A helical minibinder for a bacterial NifU domain protein

How does a small helical protein grip a surface where greasy side chains, polar loops and charges of both signs lie close together? That is the problem posed by our target, a bacterial NIF system FeS cluster assembly NifU N-terminal domain-containing protein.

Here is the target sequence: MDLEVLKIASNTENHKIIDNHTHISKQKNPLCGDEMEITLKVKNEKIVDFGYRCKSCVYCQAAVSLLSRKSINKPITKIKELISLALPFFEKNNDPFQKEWSVFNKLFDIKNVSRKECLILPFRTLSKALKL

And here is the starting binder, 87 residues long: SRVARIRRAFEQIVRDSGGEVARRGTREQREEAALLVEYAFIFIDRRAGTAEGRDSLAHLLRIMAYQFARVSPRFARLTRRLARAVQ

Computed backbone of the complex, before any changes:
Amino acid sequence: MDLEVLKIASNTENHKIIDNHTHISKQKNPLCGDEMEITLKVKNEKIVDFGYRCKSCVYCQAAVSLLSRKSINKPITKIKELISLALPFFEKNNDPFQKEWSVFNKLFDIKNVSRKECLILPFRTLSKALKL
Amino acid sequence: SRVARIRRAFEQIVRDSGGEVARRGTREQREEAALLVEYAFIFIDRRAGTAEGRDSLAHLLRIMAYQFARVSPRFARLTRRLARAVQ
């Protein structure tokens, strides 16, 4: 584990539940019991606010903290693209994320494969909240 | 000062429960614990002087308590107690 994971996880900017959310999902990691709840405000097919609460390890906390910051002000079509890259990352050839998503390469790296379920849980929860 | 009191409380937690992590943790868990403890001390020194910083610190402490609860229930209990106290 490197220092960057800790720095990302400690960012609490969006560690909250959104009052009057338009979308919500709560998911649980079936292997370890980690829990993730995401609330969103979606307007005009764009995420305009993102809140999370979780009971999870430091890798999951880092993943959802970063995901929350990169999702705000993004169209749902772009979020679908990101989720489609993240969910299979550890099952496929591990291609690095490109362009606006390249910051996720700090977390999604084959060295972190033992933590794949922690890293993926926020993306699965977001997919469910958006009904994707 | 408040920062100093928080730092001393966390030092005591590490002294009281660090042996459990060393004895019962995997190599990976011990390495993670050492890094998290070191980061927590830096975070206390830099951020615990403000209410916003103490809220963020409480979040970090709760992550640590959760992550090591199975390895050291004592560390987890003491660390959760500190998280409540700093808020």
């Amino acid at each position: 584990m490197d220092l960057e994971v800790l720095k990302i996880a400690s960012n609490t900017e969006n560690h909250k539940i959104i009052d009057n959310h338009t979308h919500i999902s709560k998911q649980k990691n079936p292997l370890c019991g980690d829990e993730m709840e995401i609330t969103l405000k979606v307007k005009n097919e764009k995420i305009v606010d993102f809140g999370y609460r979780c009971k999870s390890c430091v890798y999951c906390q880092a993943a959802v903290s970063l995901l929350s910051r990169k999702s705000i002000n993004k169209p749902i079509t772009k979020i679908k693209e990101l989720i489609s890259l993240a969910l299979p990352f550890f099952e496929k050839n591990n291609d690095p994320f490109q362009k606006e998503w390249s910051v996720f390469n700090k977390l999604f790296d084959i060295k972190n494969v033992s933590r794949k379920e922690c890293l993926i849980l926020p993306f699965r929860t977001l997919s469910k909240a958006l009904k994707l | 000062s408040r920062v100093a009191r928080i730092r001393r409380a966390f030092e005591q937690i590490v002294r009281d429960s660090g042996g459990e992590v060393a004895r019962r943790g995997t190599r990976e868990q011990r390495e993670e614990a050492a890094l998290l403890v070191e980061y927590a001390f830096i975070f206390i020194d830099r951020r615990a002087g403000t209410a916003e910083g103490r809220d963020s610190l409480a979040h970090l402490l709760r992550i640590m308590a959760y992550q090591f609860a199975r390895v050291s229930p004592r560390f987890a209990r003491l660390t959760r107690r500190l998280a409540r106290a700093v808020q």

None of these binders has been made or tested; their structures and binding effects are all predictions.

At the start, the binder's second helix lies against the target's N-terminal stretch, from Met1 to Ser10. Its third helix meets target Thr12, His15, Asp34 and the segment from Lys55 to Gln61. We compare each mutant with the running best, initially this design.

We begin on the second helix, with glutamine in place of Glu32. Predicted binding is weaker. Both side chains rest against target Met1, but the neutral amide gives up the salt bridge to target Arg115. Since the two are similar in size, charge is the likely difference.

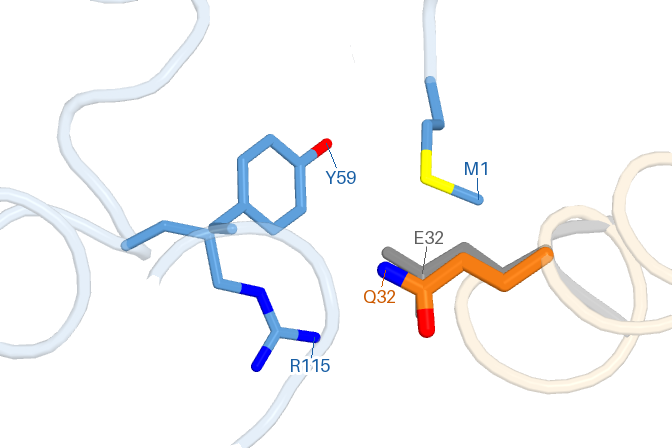
Glutamine in place of Glu32, with the old side chain gray, the new one orange, and target Met1, Tyr59 and Arg115 blue. Only one of the repeated predictions is pictured each time, with dashes for its possible hydrogen bonds; only those that persist from model to model count as bonds in the text.

A turn along the helix, phenylalanine in place of Leu35 is predicted to bind far worse. Leucine nestles against target Met1, Asp2 and Leu6, whereas the mutant has no reliable bound arrangement. Perhaps the rigid ring is too bulky for that space.

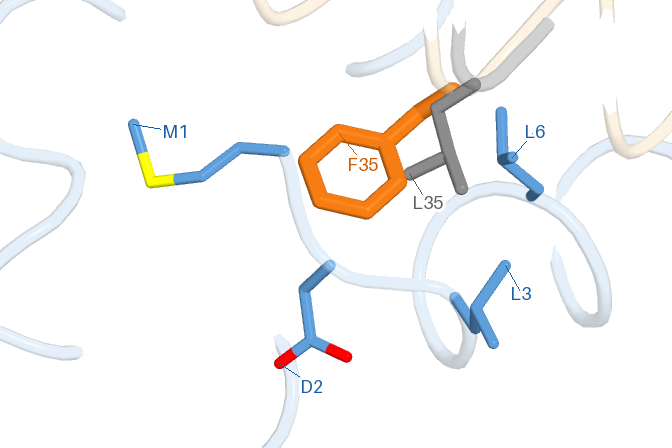
Phenylalanine in place of Leu35, with target Met1, Asp2, Leu3 and Leu6.

Tyrosine in place of Leu35 is far inferior by the score. Again the complex cannot be modelled with confidence. Adding a hydroxyl rescues nothing, which suggests that the patch around target Met1 and Leu6 prefers a compact aliphatic partner.

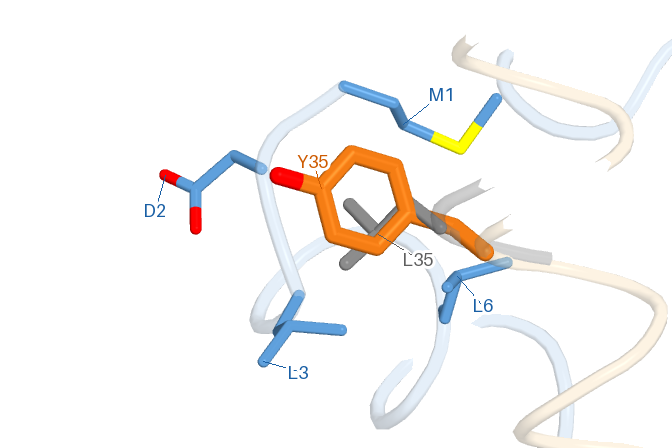
Tyrosine in place of Leu35, with target Met1, Asp2, Leu3 and Leu6.

With aspartate in place of Glu32, predicted binding is stronger. The shorter acid still touches target Met1 and pairs with Arg115. Elsewhere, binder Glu28 meets that arginine, Tyr66 hydrogen-bonds to the backbone of target Lys55, and Gln67 reaches target Cys57, although binder Ser56 loses its hydrogen bond to target Thr12. The same charge on a shorter tether may let the helices settle more snugly. Asp32 is carried forward.

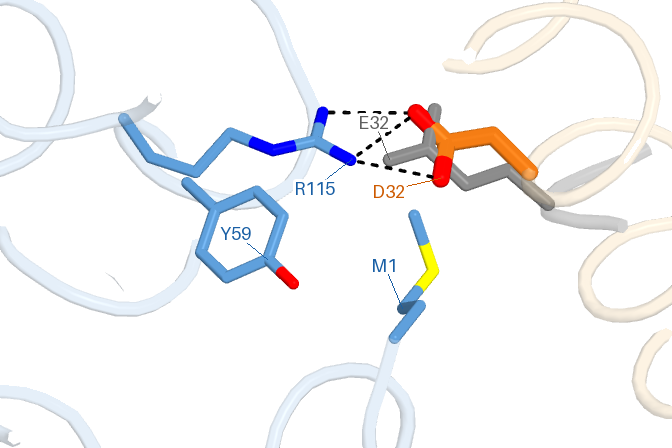
Aspartate in place of Glu32, near target Met1, Tyr59 and Arg115.

On the third helix, aspartate in place of Tyr66 makes predicted binding much weaker. Tyrosine lies across target Asp34, Lys55 and Ser56, hydrogen-bonding to Asp34 and the Lys55 backbone. Aspartate touches only Lys55, and binder His59 loses its bond to target Gln61. The mutant probably pays for lost surface and for bringing one acid near another.

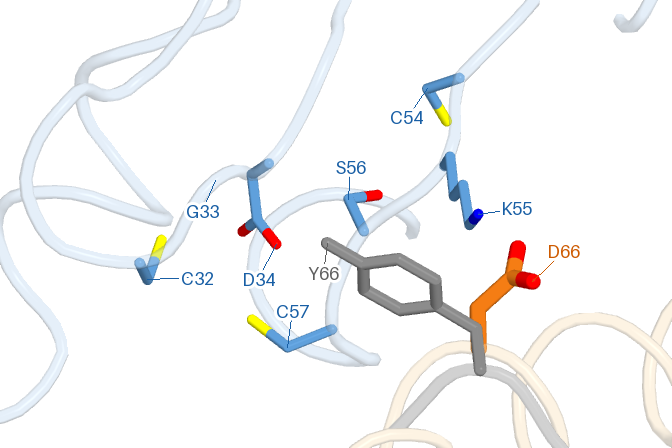
Aspartate in place of Tyr66, with target Asp34, Lys55, Ser56 and Cys57.

Glutamine in place of Tyr39 is predicted to bind worse. The ring covers Leu3, Leu6 and Lys7 on the target's first helix, while glutamine reaches just the leucines. Binder Leu36 and Leu60 pick up contacts, but these apparently cannot replace a broad aromatic face.

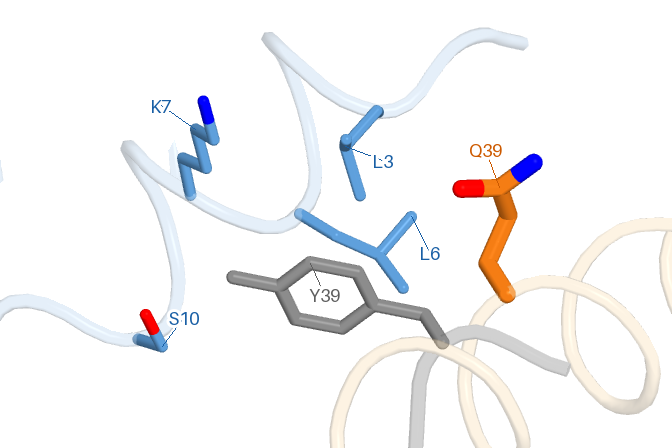
Glutamine in place of Tyr39, with target Leu3, Leu6, Lys7 and Ser10.

Now put proline in place of Asp32, and the mutant is far inferior by the score. Aspartate engages target Met1 and Arg115; with proline, no trustworthy placement emerges. Proline has neither a charge nor a backbone amide hydrogen, so it may both forfeit the salt bridge and distort the helix.

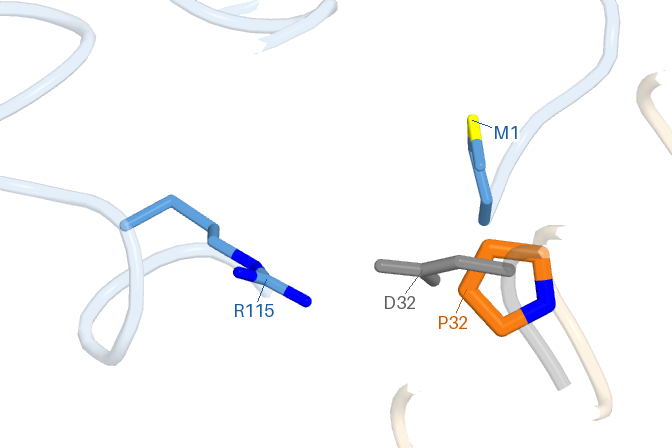
Proline in place of Asp32, with target Met1 and Arg115.

Serine in place of Ile63 gives much weaker predicted binding. Isoleucine sits against target Val58 and Gln61, and without it the binder's position becomes uncertain. A small polar residue would plausibly leave a hollow where hydrocarbon had been keeping water out.

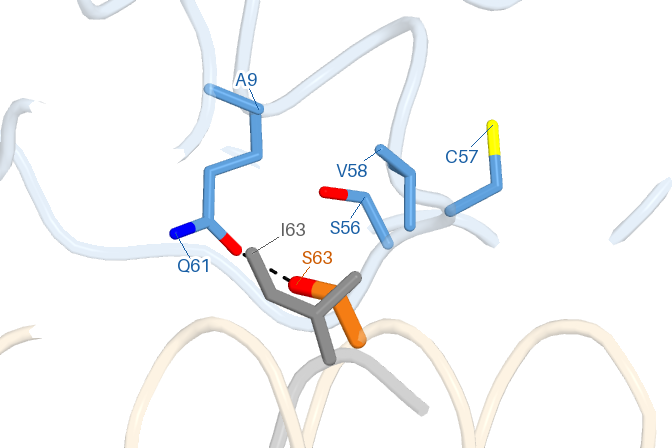
Serine in place of Ile63, with target Ala9, Val58 and Gln61.

Methionine in place of Leu36 is predicted to bind better. In the running best, leucine touches only target Leu6, but methionine also reaches Met1 and Val58. Its longer, flexible chain seems suited to bridging these hydrophobic residues. Binder Ser56 regains its bond to target Thr12, while Glu28 lets go of target Ser114 and Arg115, and Tyr66 loses its backbone bond to target Lys55. Met36 joins Asp32 in the running best.

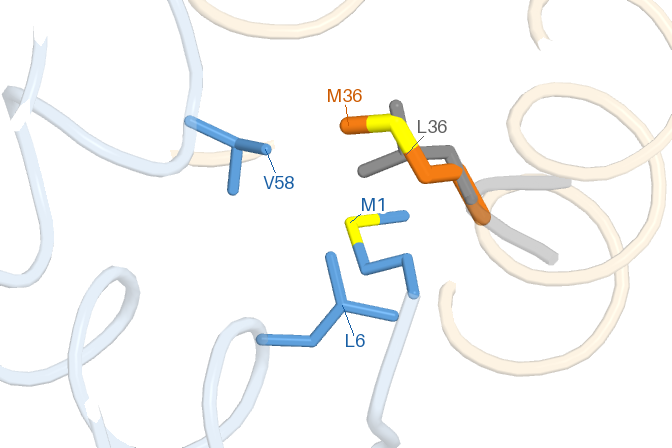
Methionine in place of Leu36, with target Met1, Leu6 and Val58.

What about asparagine in place of Tyr66? It is predicted to bind far worse. Tyrosine bonds to target Asp34 and spans Lys55 through Cys57, whereas asparagine merely grazes target Lys55 and Ser56. Binder His59 also trades its bond to target Gln61 for contacts with Ala9 and Ser10. Because asparagine is neutral, short reach looks like a problem here regardless of charge.

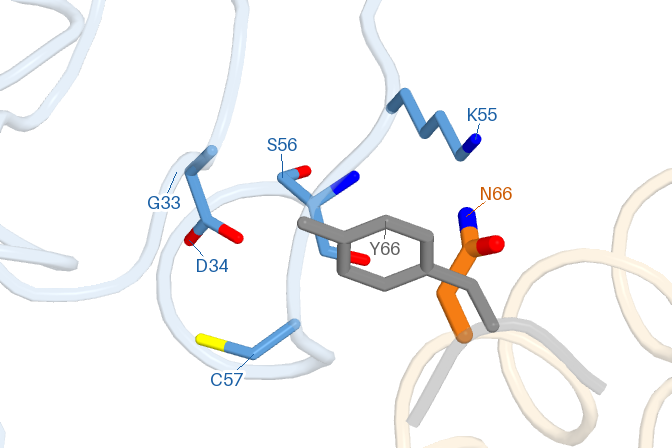
Asparagine in place of Tyr66, with target Asp34, Lys55, Ser56 and Cys57.

Arginine in place of Ile63 is greatly inferior by the score. The binder adopts a different pose, in which the arginine touches target Cys57 and forms a salt bridge with Asp34, leaving behind isoleucine's partners, Val58 and Gln61. A new ion pair, it appears, can be a poor exchange for hydrophobic fit.

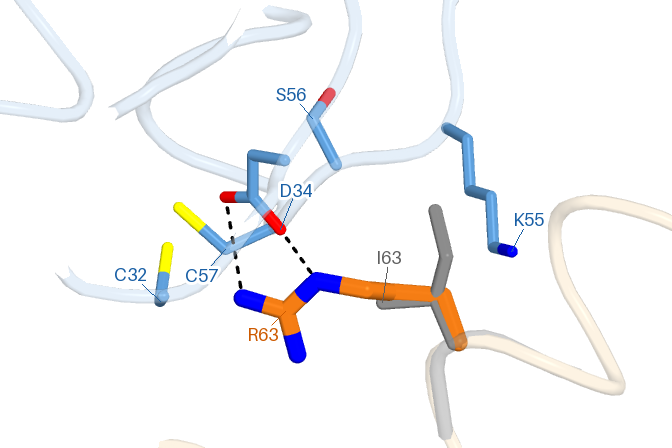
Arginine in place of Ile63, with the old binder laid onto the new pose, near target Asp34 and Cys57.

With aspartate in place of Tyr39, predicted binding is far weaker. Contact with target Leu3 and Leu6 survives, but contact with Lys7 and a hydrogen bond to Ser10 do not. Binder Leu35 and Met36 also come away from target Leu6, despite gains elsewhere. A carboxylate is costly to strip of water, which probably makes it a poor neighbour for these leucines.

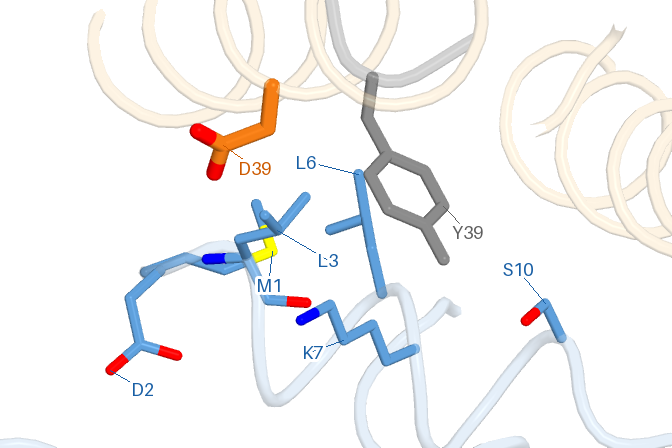
Aspartate in place of Tyr39, with target Leu3, Leu6, Lys7 and Ser10.

Valine in place of Gln67 is predicted to bind much worse. Glutamine hydrogen-bonds to the backbone of target Val58. Valine's side chain cannot, and hardly reaches that residue, which also loses contact with binder Met36. So even a hydrophobic target residue may call for a polar partner when its backbone is on offer.

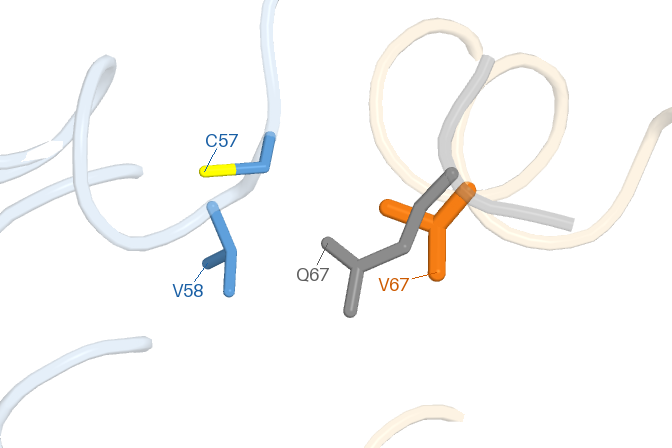
Valine in place of Gln67, with target Cys57 and Val58.

Next comes arginine in place of His59, which is far inferior by the score. Like histidine, it leans on target Thr12 and His15 and hydrogen-bonds to Gln61, and binder Glu28 even gains a bond to target Ser114. The contacts do not explain this result.

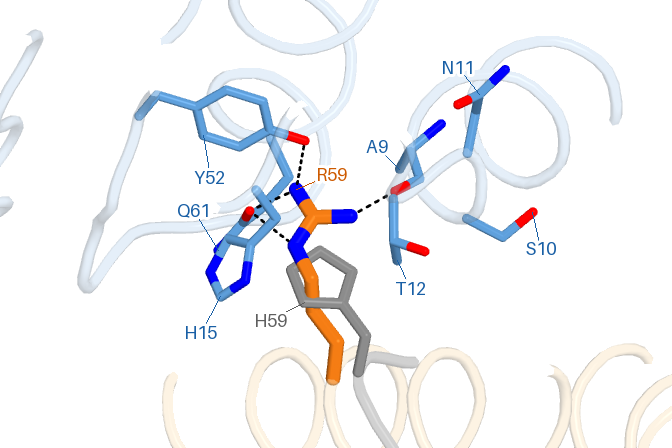
Arginine in place of His59, with target Thr12, His15 and Gln61.

Aspartate in place of Tyr66, now alongside Met36, gives far weaker predicted binding. Of the ring's partners, target Asp34, Ser56 and Cys57 drop away, leaving Lys55. Binder Ser56 and His59 lose their bonds to target Thr12 and Gln61, and binder Arg80 comes close to target Lys55, possibly adding repulsion.

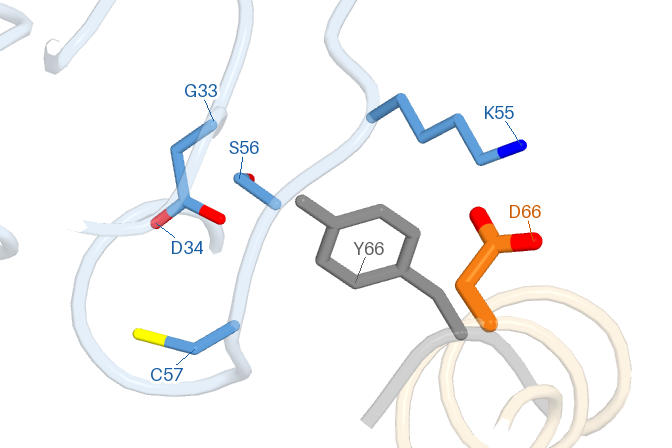
Aspartate in place of Tyr66, with target Gly33, Asp34, Lys55, Ser56 and Cys57.

Leucine in place of Phe43 is superior by the score. Either residue only brushes target Ser10, so the benefit is probably indirect. Binder Leu35 gains contact with target Asp2. Binder Ser56 gives up its bond to target Thr12 to rest against Ser10 and bond to its backbone, while binder Tyr39 loses its own bond to Ser10. A smaller side chain at the rim may let its neighbours resettle. We keep Leu43.

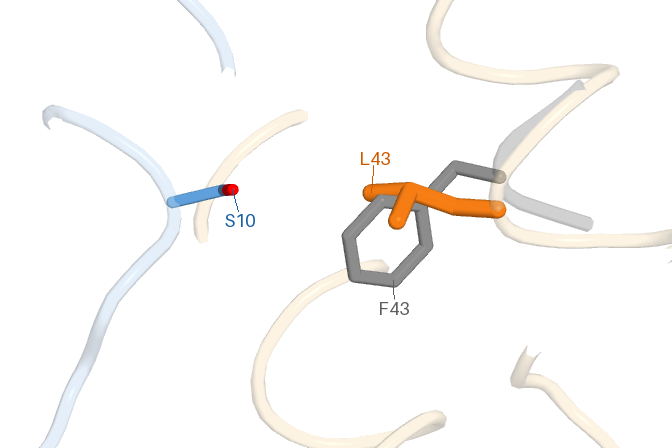
Leucine in place of Phe43, with target Ser10.

On this background, aspartate in place of Tyr39 is predicted to bind far worse. Tyrosine covers target Leu3, Leu6 and Lys7, but the mutant yields no dependable complex to inspect. The result is consistent with a hydrophobic patch that tolerates charge poorly.

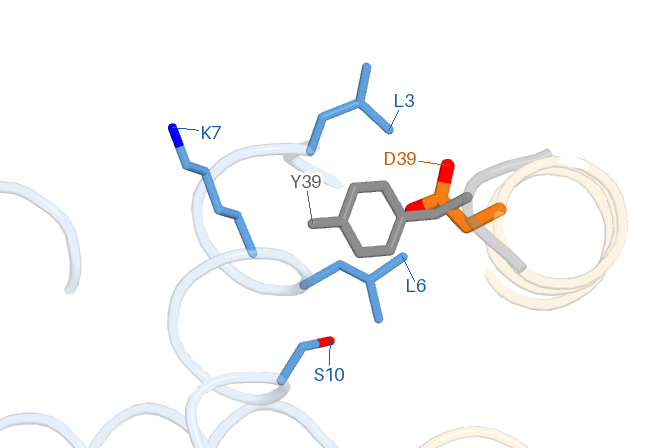
Aspartate in place of Tyr39, shown with target Leu3, Leu6, Lys7 and Ser10.

With glutamine in place of Tyr66, predicted binding is weaker. Glutamine stays against target Lys55 and Ser56 and bonds to the latter's backbone. However, the bond to target Asp34 disappears, as does the one from binder Gln67 to target Val58. Greater length may be why it costs less than aspartate or asparagine, though the backgrounds differ.

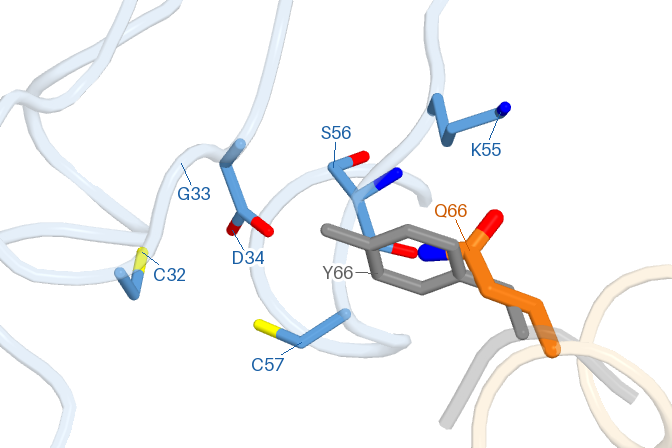
Glutamine in place of Tyr66, with target Asp34, Lys55, Ser56 and Cys57.

Arginine in place of His59, with Leu43 present, is inferior by the score. It touches target Thr12, His15 and Gln61, but hydrogen-bonds to His15 where histidine bonds to Gln61. That switch is an incomplete explanation, since the earlier arginine mutant keeps the Gln61 bond and still falls behind. Ordering such a long, charged chain may carry its own cost.

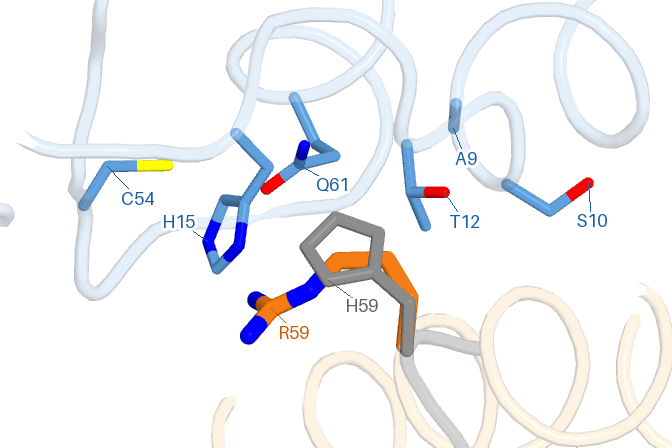
Arginine in place of His59, shown with target Thr12, His15 and Gln61.

The best design overall therefore has aspartate in place of Glu32, methionine in place of Leu36 and leucine in place of Phe43. It is predicted to bind far better than the start, and its interface is modelled with confidence.

Here is its sequence: SRVARIRRAFEQIVRDSGGEVARRGTREQREDAALMVEYAFILIDRRAGTAEGRDSLAHLLRIMAYQFARVSPRFARLTRRLARAVQ

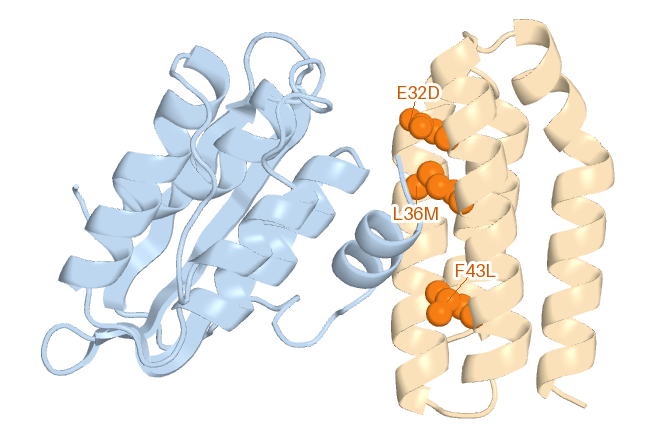
The whole final complex, with the target pale blue, the binder pale orange, and the side chains that differ from the start as orange spheres.

So what does this target want? On the binder's second helix, the predictions favor a short acid at position 32, paired with target Arg115, which Glu28 also engages in the final model. Against the target's hydrophobic N-terminal patch, they favor leucine at 35, a flexible methionine at 36 that extends to target Val58, and tyrosine's broad ring at 39. At the rim, position 43 does better with leucine than with phenylalanine.

On the third helix, they favor histidine at 59, hydrophobic isoleucine at 63, tyrosine at 66 to reach target Asp34, and glutamine at 67 for the backbone of target Val58. They argue against a neutral amide or proline at 32, aromatic rings at 35, acids or amides at 39 and 66, arginine at 59, serine or arginine at 63, and valine at 67.